Mutating a nanobody against a Bacteroidales TROVE domain-containing protein

The target was a TROVE domain-containing protein from Bacteroidales, or possibly one domain of it: MKNFGSTVSFTRERNADIMRVFRQKLAESQSIRMDDICRQVADSPSSRFWVSAERAAVVISAMEAGRALPCLTKMKQEMFNEIFKRYKQLRLIHPEESLLNLVAVIVNQPAPKFYFTPRTVREFVRRIRKGWYDRAQHSKPNLQNPADSPKNPYGPQ

The starting nanobody was: QVQLVESGGGSVQAGGSLRLSCAASGYTPLDVLYGWFRQAPGKEREGVAALSLLSNSTYYADSVKGRFTVSLDNAKNTVYLQMNSLKPEDTALYYCAAGSRRSRDLLRPENYDYWGQGTQVTVSA

Folding the sequences together gives this model.
């Protein structure tokens, strides 16, 4: 089971998962329209939930207590609803297990979709293809024009 | 309805290696244990290796410790058993299993709810 030790590792694995599905859908599709391919990616299962166990634990704890977290997008609400559903199922079997441990198991399970909009997928693909995320060892200037903000640009989510 | 399908079995000479795979489909979030068991002709099924997702730990029978490694690939929903330094005594039908219970002894078959059909491993001298 993989826990990400840095934002770089999380981002690299997420990007690899997105591109795996993108290449698959591009190869299968009769359409070459970028919007159609990115919609198919967004609707496809992902290898895991692309959020950190720690962040998901905060949200699930709030949901269990009946509190809403502010500023969740519709896609993030849908993602956490699925995580919470699985959490309730696991809690019934493991009533004394820590919330963090149960959520850590869940976020590493296959997810029914990426929980990104097609527009967000398109922006990830664009940035990945331009090498935007490969900066760690680049000799090029650090000042880059593209915004660093797809939805959820901060660390493990 | 978890379905488990083993593959990777075969014949190998002593000292050789094999990697067994167990592809799980119909995944349920309740499955937190994965185990490998084996049964030689005329013997009871015995636990070989287990992996607990809750404790993030692996367990091995003494007879295989240091030679076998169990692991999980979450992206492929596939459990592996890497078997190195194989001996004729390792000849058996190997089964993959999944379960939801927490137990102190993860090598007991009673802790597992779903079983594959098995894959044969034969180790010749």
């Amino acid at each position: 089971m993989k826990n990400f030790g840095s934002t770089v590792s999380f981002t690299r694995e997420r990007n690899a998962d997105i591109m795996r599905v993108f290449r698959q859908k591009l190869a299968e599709s009769q359409s070459i329209r970028m919007d159609d391919i990115c919609r198919q990616v967004a609707d496809s299962p992902s290898s895991r939930f692309w959020v950190s166990a720690e962040r998901a634990a905060v949200v699930i704890s709030a949901m269990e207590a009946g509190r809403a977290l502010p500023c969740l997008t519709k896609m993030k609400q849908e993602m956490f609803n699925e995580i919470f559903k699985r959490y309730k199922q696991l809690r019934l079997i493991h009533p004394e297990e820590s919330l963090l441990n149960l959520v850590a198991v869940i976020v590493n399970q296959p997810a029914p979709k990426f929980y990104f909009t097609p527009r967000t997928v398109r922006e990830f693909v664009r940035r990945i293809r331009k090498g935007w995320y490969d900066r760690a060892q680049h000799s090029k200037p650090n000042l880059q024009n593209p915004a660093d903000s797809p939805k959820n640009p901060y660390g493990p989510q | 309805q978890v379905q488990l399908v083993e593959s990777g079995g075969g014949s190998v000479q002593a000292g050789g290696s094999l990697r067994l795979s167990c592809a799980a489909s119909g995944y349920t979030p309740l499955d937190v244990l994965y185990g490998w068991f084996r049964q030689a002709p005329g013997k009871e099924r015995e636990g070989v290796a287990a992996l607990s997702l809750l404790s993030n730990s692996t367990y091995y029978a003494d007879s295989v410790k240091g030679r076998f490694t169990v692991s999980l690939d979450n992206a492929k929903n596939t459990v592996y058993l890497q078997m190195n330094s194989l001996k004729p005594e390792d000849t058996a039908l190997y089964y993959c299993a999944a379960g939801s219970r927490r137990s102190r002894d993860l090598l007991r078959p009673e802790n597992y709810d779903y079983w594959g059909q098995g894959t044969q491993v034969t180790v010749s001298a």

Every structure and effect described here came from computational prediction, not from measurement.

Round 1 made the mutation G99->S in the binder's CDR3 (numbering is sequential along each chain). The glycine had no lasting contact with the target. The variant probably bound about as strongly, by prediction, so the starting design remained the baseline. Its placement on the target was uncertain, which left the serine's role unknown.

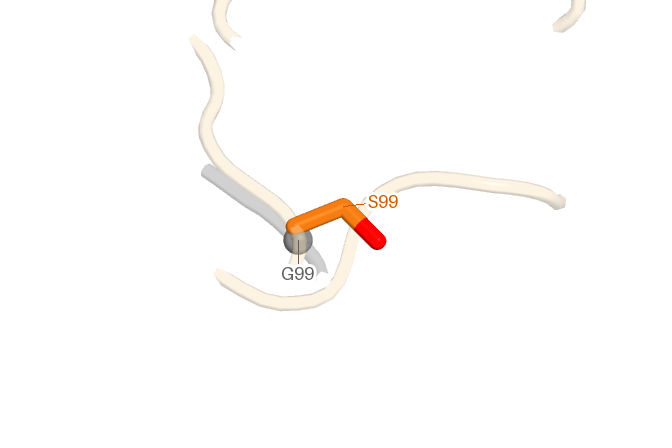
G99->S, with no target residue near enough to draw; close-ups show the old side chain in gray, the new one in orange and target residues in blue. Each close-up shows one of several predicted models, with close polar atoms joined by dashes; only those that persist from model to model count as bonds in the text.

Round 2 combined P29->S and V32->M in CDR1 with S100->L in CDR3. P29 rested against target R86 and made a backbone hydrogen bond to Q109. V32 grazed target L90, H94 and V105, and S100 made a backbone hydrogen bond to target H94. Swapping in all three was predicted to leave a weaker binder, and they were dropped. No reliable pose emerged, and the loss could not be assigned to any one mutation.

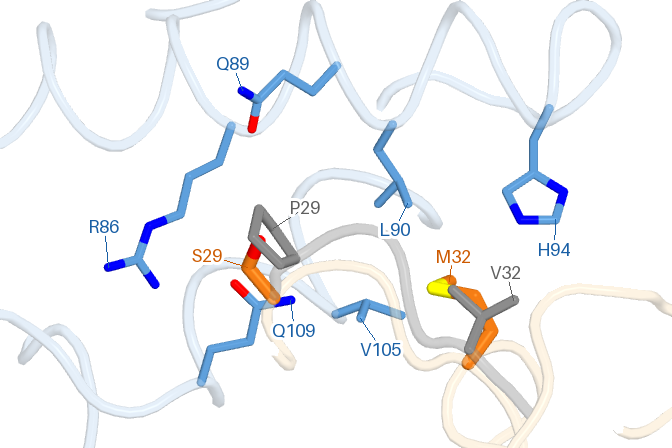
P29->S and V32->M, with target R86, Q89, L90, H94, V105 and Q109.

Round 3 tried P29->Y alone, replacing the proline beside target R86 and Q109. This pushed predicted binding sharply upward, and the variant became the baseline. Y29 kept the backbone hydrogen bond and lay against both R86 and Q109. Binder Y27 left target Q109 and hydrogen-bonded to Q89, while framework residue A75 gained contact with target S47. Arginine and glutamine have flat end groups and methylene stretches that suit an aromatic neighbor, so broader packing plausibly explained the gain.

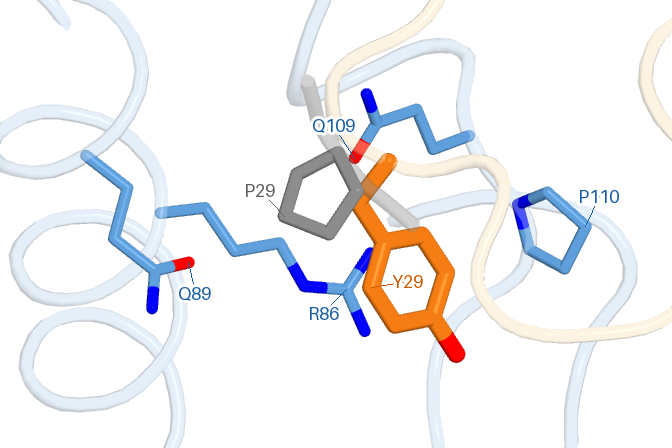
P29->Y, with target R86, Q89, Q109 and P110.

Round 4 made L30->E in CDR1, where the leucine sat against Q89, L90 and I93 on a target helix. The predicted affinity trailed far behind the baseline's, and leucine stayed. The variant could not be placed with confidence. A likely reason was the cost of stripping water from a carboxylate next to the hydrocarbon side chains of target L90 and I93.

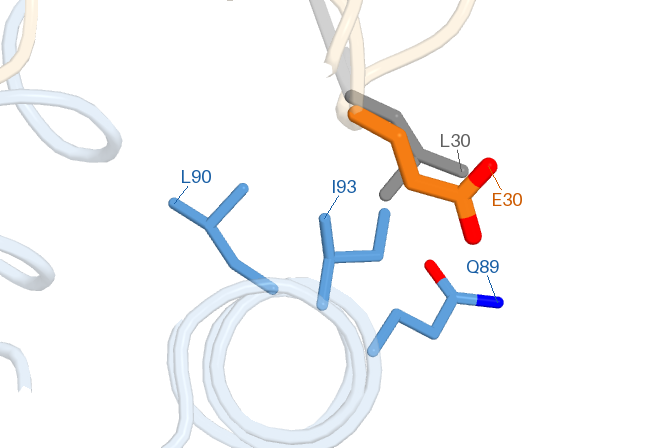
L30->E, with target Q89, L90 and I93.

Round 5 turned to CDR2 with L53->M, at a leucine that touched target V105. The mutation was computed to be highly unfavorable for binding and was discarded. There was no dependable pose to inspect. Methionine is also hydrophobic, but it is longer, unbranched and more flexible, so the site may have depended on leucine's shape as well as its nonpolar character.

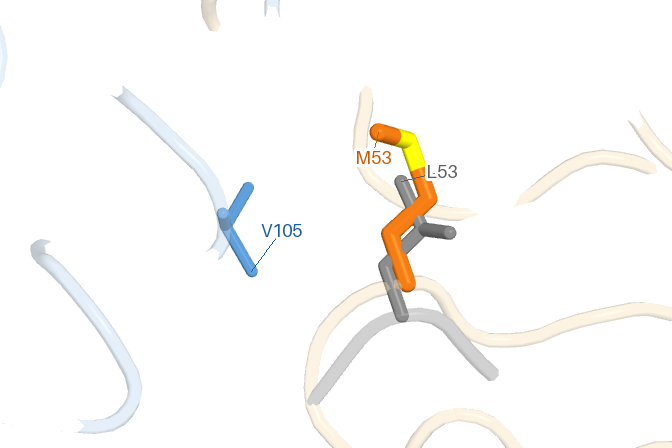
L53->M, with target V105.

Round 6 tested L30->N, again at the leucine lying on target Q89, L90 and I93. This variant was predicted to bind less tightly than the baseline and was set aside. N30 reached only I93, and binder Y27 lost its hydrogen bond to target Q89. The small polar side chain apparently covered less of the helix, though its lack of charge may explain why it cost less than glutamate.

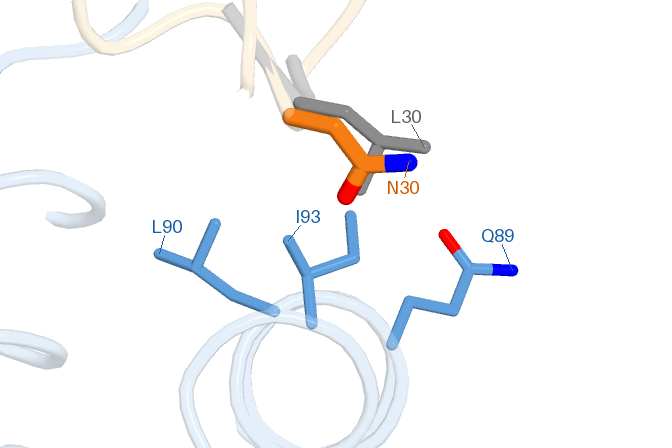
L30->N, with target Q89, L90 and I93.

Round 7 introduced L54->R in CDR2, where the leucine leaned on target H94 and E97. By prediction, the variant probably bound far less strongly, and the baseline held. Arginine might have seemed a natural partner for E97, but no trustworthy pose supported such a pairing. Perhaps the site needed a compact nonpolar surface, which a long, charged side chain supplied poorly.

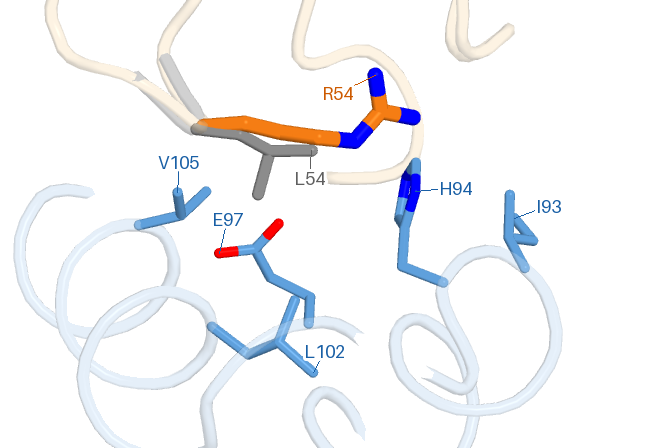
L54->R laid onto the earlier design's pose, with target I93, H94, E97, L102 and V105.

Round 8 combined Y29->P, V32->I and S52->T. Y29 lay against target R86 and Q109, V32 brushed target L90, H94 and V105, and S52 in CDR2 had no consistent partner. Swapping in the set was expected to leave a much weaker binder, so it was not kept. The pose was unresolved. Undoing the tyrosine from round 3 was a reasonable suspect, although the other two mutations could have contributed.

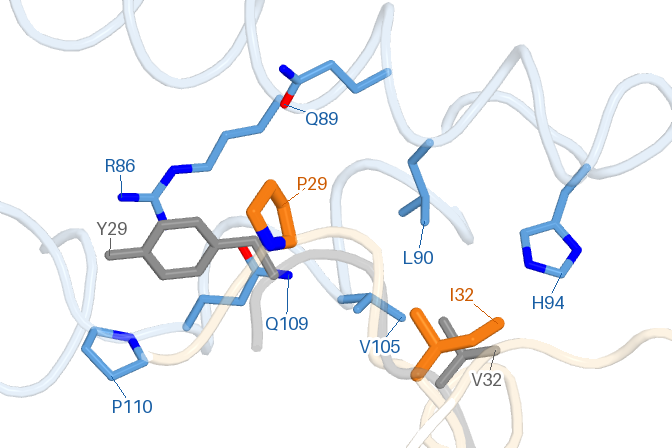
Y29->P and V32->I, with target R86, Q89, L90, H94, V105, Q109 and P110.

Round 9 made L53->K, at the leucine facing target V105. This drove modelled binding steeply downward, and L53 was retained. The prediction did not settle on a pose. Lysine shares methionine's flexible, unbranched form and adds a charge, so both results suggested that the target valine was best met by a branched hydrocarbon.

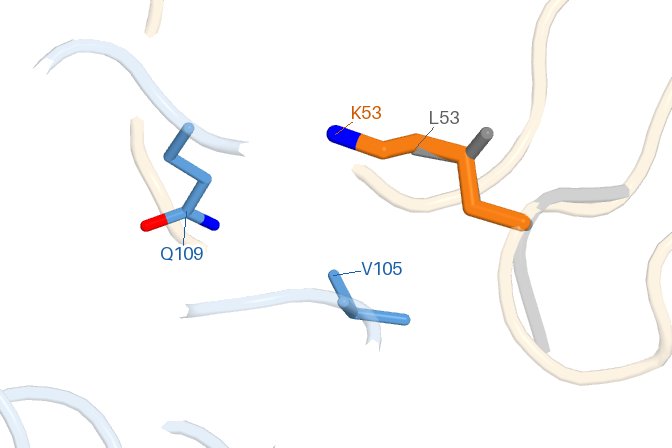
L53->K, with target V105 and Q109.

Round 10 tried D31->I in CDR1, at an aspartate with no stable target contact. The predicted affinity far exceeded the baseline's, and I31 joined Y29 in the new baseline. The isoleucine made no stable contact either, so contacts did not explain the gain. Removing a charge or adding a beta-branched residue may have favored a useful loop shape, but that was conjecture.

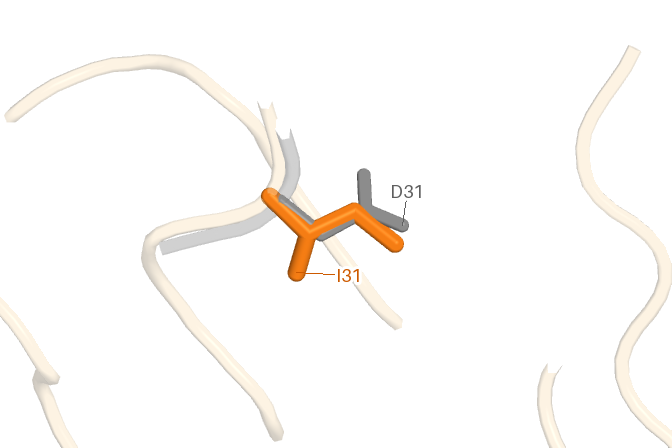
D31->I, with no target residue close enough to be drawn.

Round 11 made Y29->W, at the tyrosine that covered target R86 and Q109. The mutation was predicted to be strongly unfavorable for binding, and tyrosine stayed. W29 kept the R86 contact and the backbone bond to Q109, but its packing moved from Q109 to target Q89, with which it also formed a hydrogen bond. Binder T28 gained a hydrogen bond to Q109, and binder V32 settled against target H94. Meanwhile binder Y27 lost its bond to Q89, and binder L30 lost target I93. The larger ring seemed to rearrange the loop's fit in a way that the new contacts could not repay.

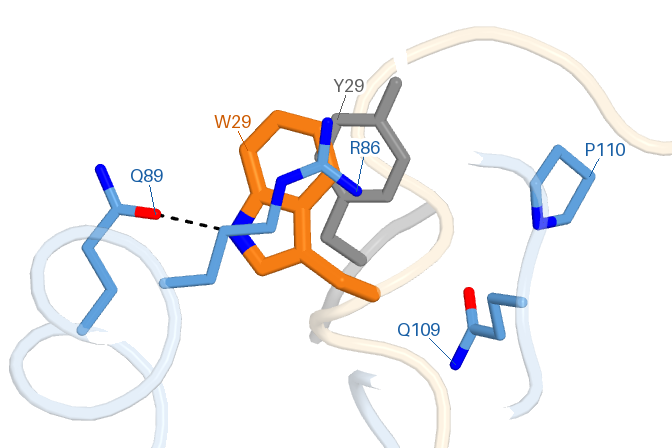
Y29->W, with target R86, Q89, Q109 and P110.

Round 12 tested L54->A, at the leucine next to target H94 and E97. In the prediction this variant bound far less tightly than the baseline, and it was dropped. No credible pose was found. Alanine presumably left empty the space that leucine had filled. Together with the arginine result, this suggested that both size and nonpolar character mattered here.

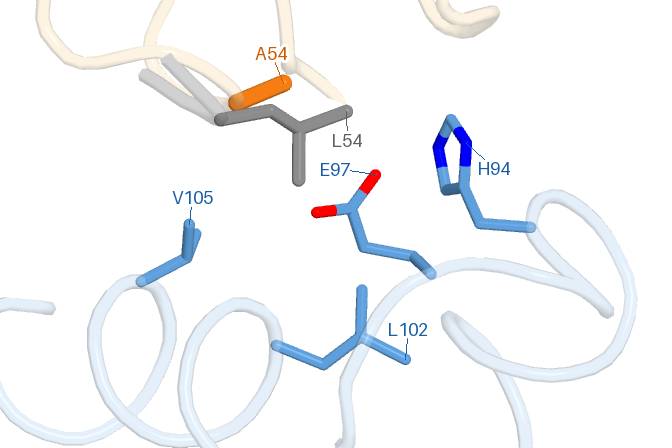
L54->A laid onto the earlier design's pose, with target H94, E97, L102 and V105.

Round 13 combined Y27->M, Y29->R and L54->N. Y27 hydrogen-bonded to target Q89, Y29 lay on target R86 and Q109, and L54 met target H94 and E97. The variant probably bound much less strongly, as computed, and was rejected. Its position on the target was uncertain. Methionine lacked the hydroxyl, arginine may have repelled R86, and asparagine offered less nonpolar surface, but these effects could not be separated.

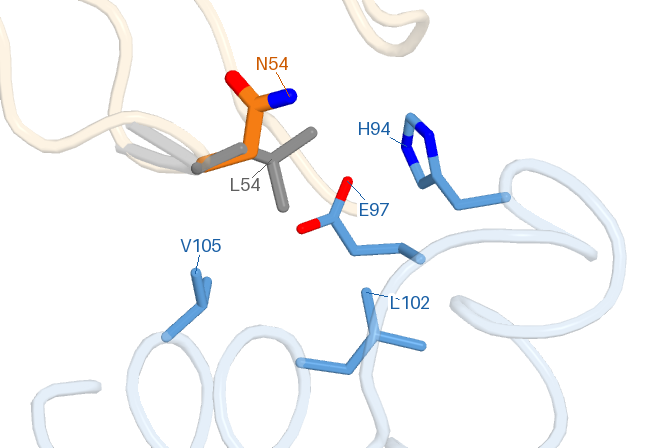
L54->N laid onto the earlier design's pose, with target H94, E97, L102 and V105.

Round 14 made L30->Y, at the leucine spanning target Q89, L90 and I93. Swapping in tyrosine was predicted to leave a weaker binder, and the baseline was unchanged. Y30 still touched Q89 and I93 but lost L90, while binder Y29 gained a hydrogen bond to target R86. A flat ring may have followed this part of the helix less closely than leucine did.

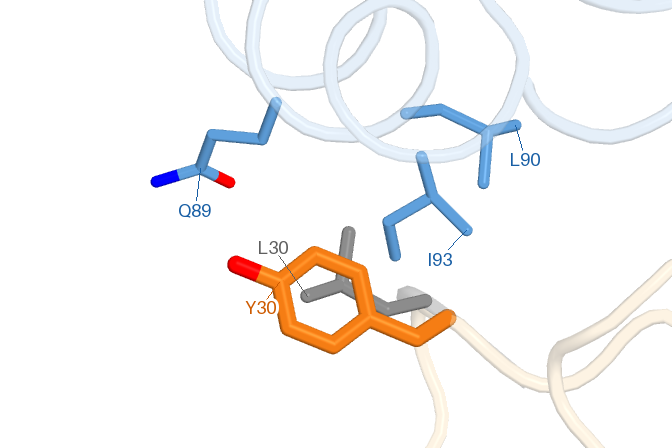
L30->Y, with target Q89, L90 and I93.

Round 15 brought together Y27->H, Y29->G and S52->I. Y27 held its hydrogen bond to target Q89, Y29 rested on target R86 and Q109, and S52 had no regular contact. The combination pushed predicted binding far downward and was discarded. It yielded no reliable pose. Glycine removed the ring at position 29 and may have loosened the loop, though its share of the loss was not isolated.

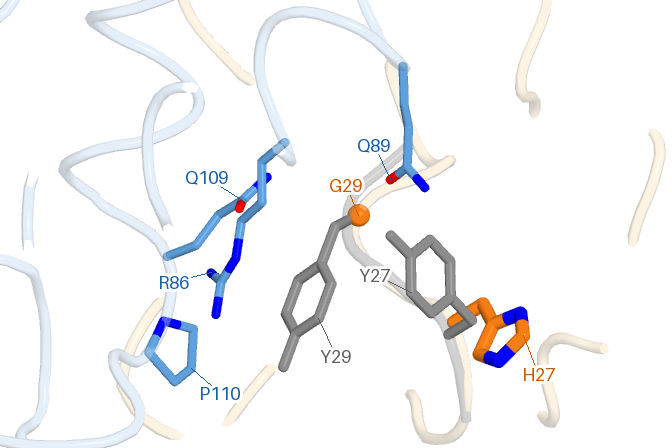
Y29->G and Y27->H laid onto the earlier design's pose, with target R86, Q89, Q109 and P110.

Round 16 combined L30->N with R102->H and N111->S in CDR3. L30 touched target Q89, L90 and I93, binder R102 formed a salt bridge with target E97, and binder N111 had no persistent contact. The computed affinity exceeded the baseline's, and all three mutations were carried forward. N30 again touched only I93, and the bond from binder Y27 to Q89 again disappeared. H102 merely skimmed target H94, and S111 found no steady partner. These contacts did not explain the improvement. Since L30->N alone had been unfavorable in round 6, the CDR3 mutations or the presence of I31 may have tipped the balance.

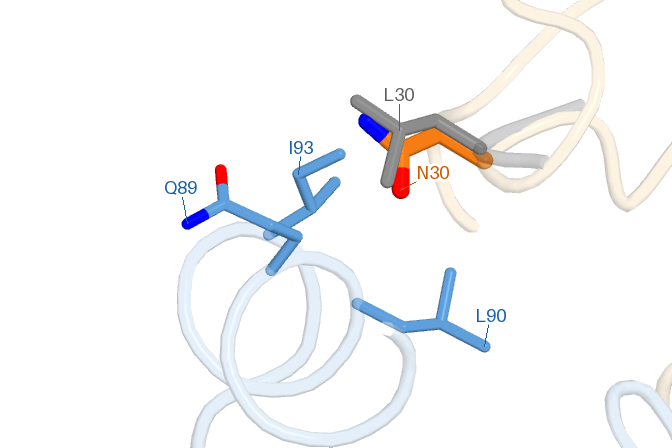
L30->N, with target Q89, L90 and I93.

Round 17 tried Y29->L, at the tyrosine lying against target R86 and Q109. The mutation was predicted to be unfavorable for binding, and tyrosine was kept. L29 preserved the R86 contact and the backbone hydrogen bond but no longer packed against Q109. This supported the inference that tyrosine's ring was useful because it covered both target residues.

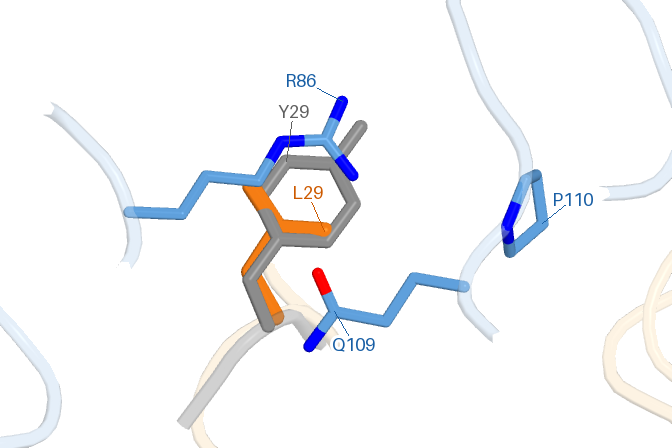
Y29->L, with target R86, Q109 and P110.

The best design overall came from round 16 and was predicted to bind far better than the starting nanobody. It carried P29->Y, L30->N, D31->I, R102->H and N111->S.

Its sequence was: QVQLVESGGGSVQAGGSLRLSCAASGYTYNIVLYGWFRQAPGKEREGVAALSLLSNSTYYADSVKGRFTVSLDNAKNTVYLQMNSLKPEDTALYYCAAGSRHSRDLLRPESYDYWGQGTQVTVSA

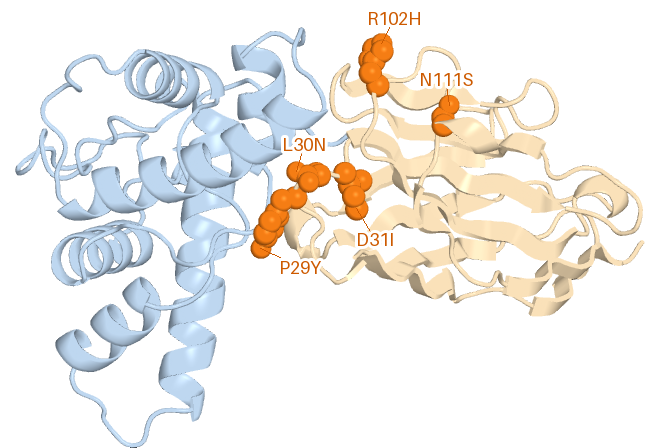
The whole final complex, with the target in pale blue, the binder in pale orange and the side chains that differ from the start as orange spheres.

The final interface was predicted with confidence and drew mainly on CDR1 and CDR2. Binder Y29 met target R86 and Q109, N30 met target I93, L53 met target V105, and L54 met target E97. Around these, binder L51 and N56 touched target M1, framework N74 and A75 touched target N108 and S47 respectively, and binder S100 kept its backbone hydrogen bond to target H94.

For this target, the predictions favored tyrosine at binder position 29, ahead of proline, leucine and the larger tryptophan. They favored leucine's branched, nonpolar shape at 53 and 54, and isoleucine over aspartate at 31 despite the absence of a steady contact. At 30, leucine beat every single substitution tried, and asparagine came out ahead only alongside H102 and S111 in a design carrying I31, which also did without the salt bridge to target E97. The choices to avoid were glutamate or tyrosine at 30, methionine or lysine at 53, and arginine or alanine at 54. Every charge tried at those three positions brought a large predicted loss in binding.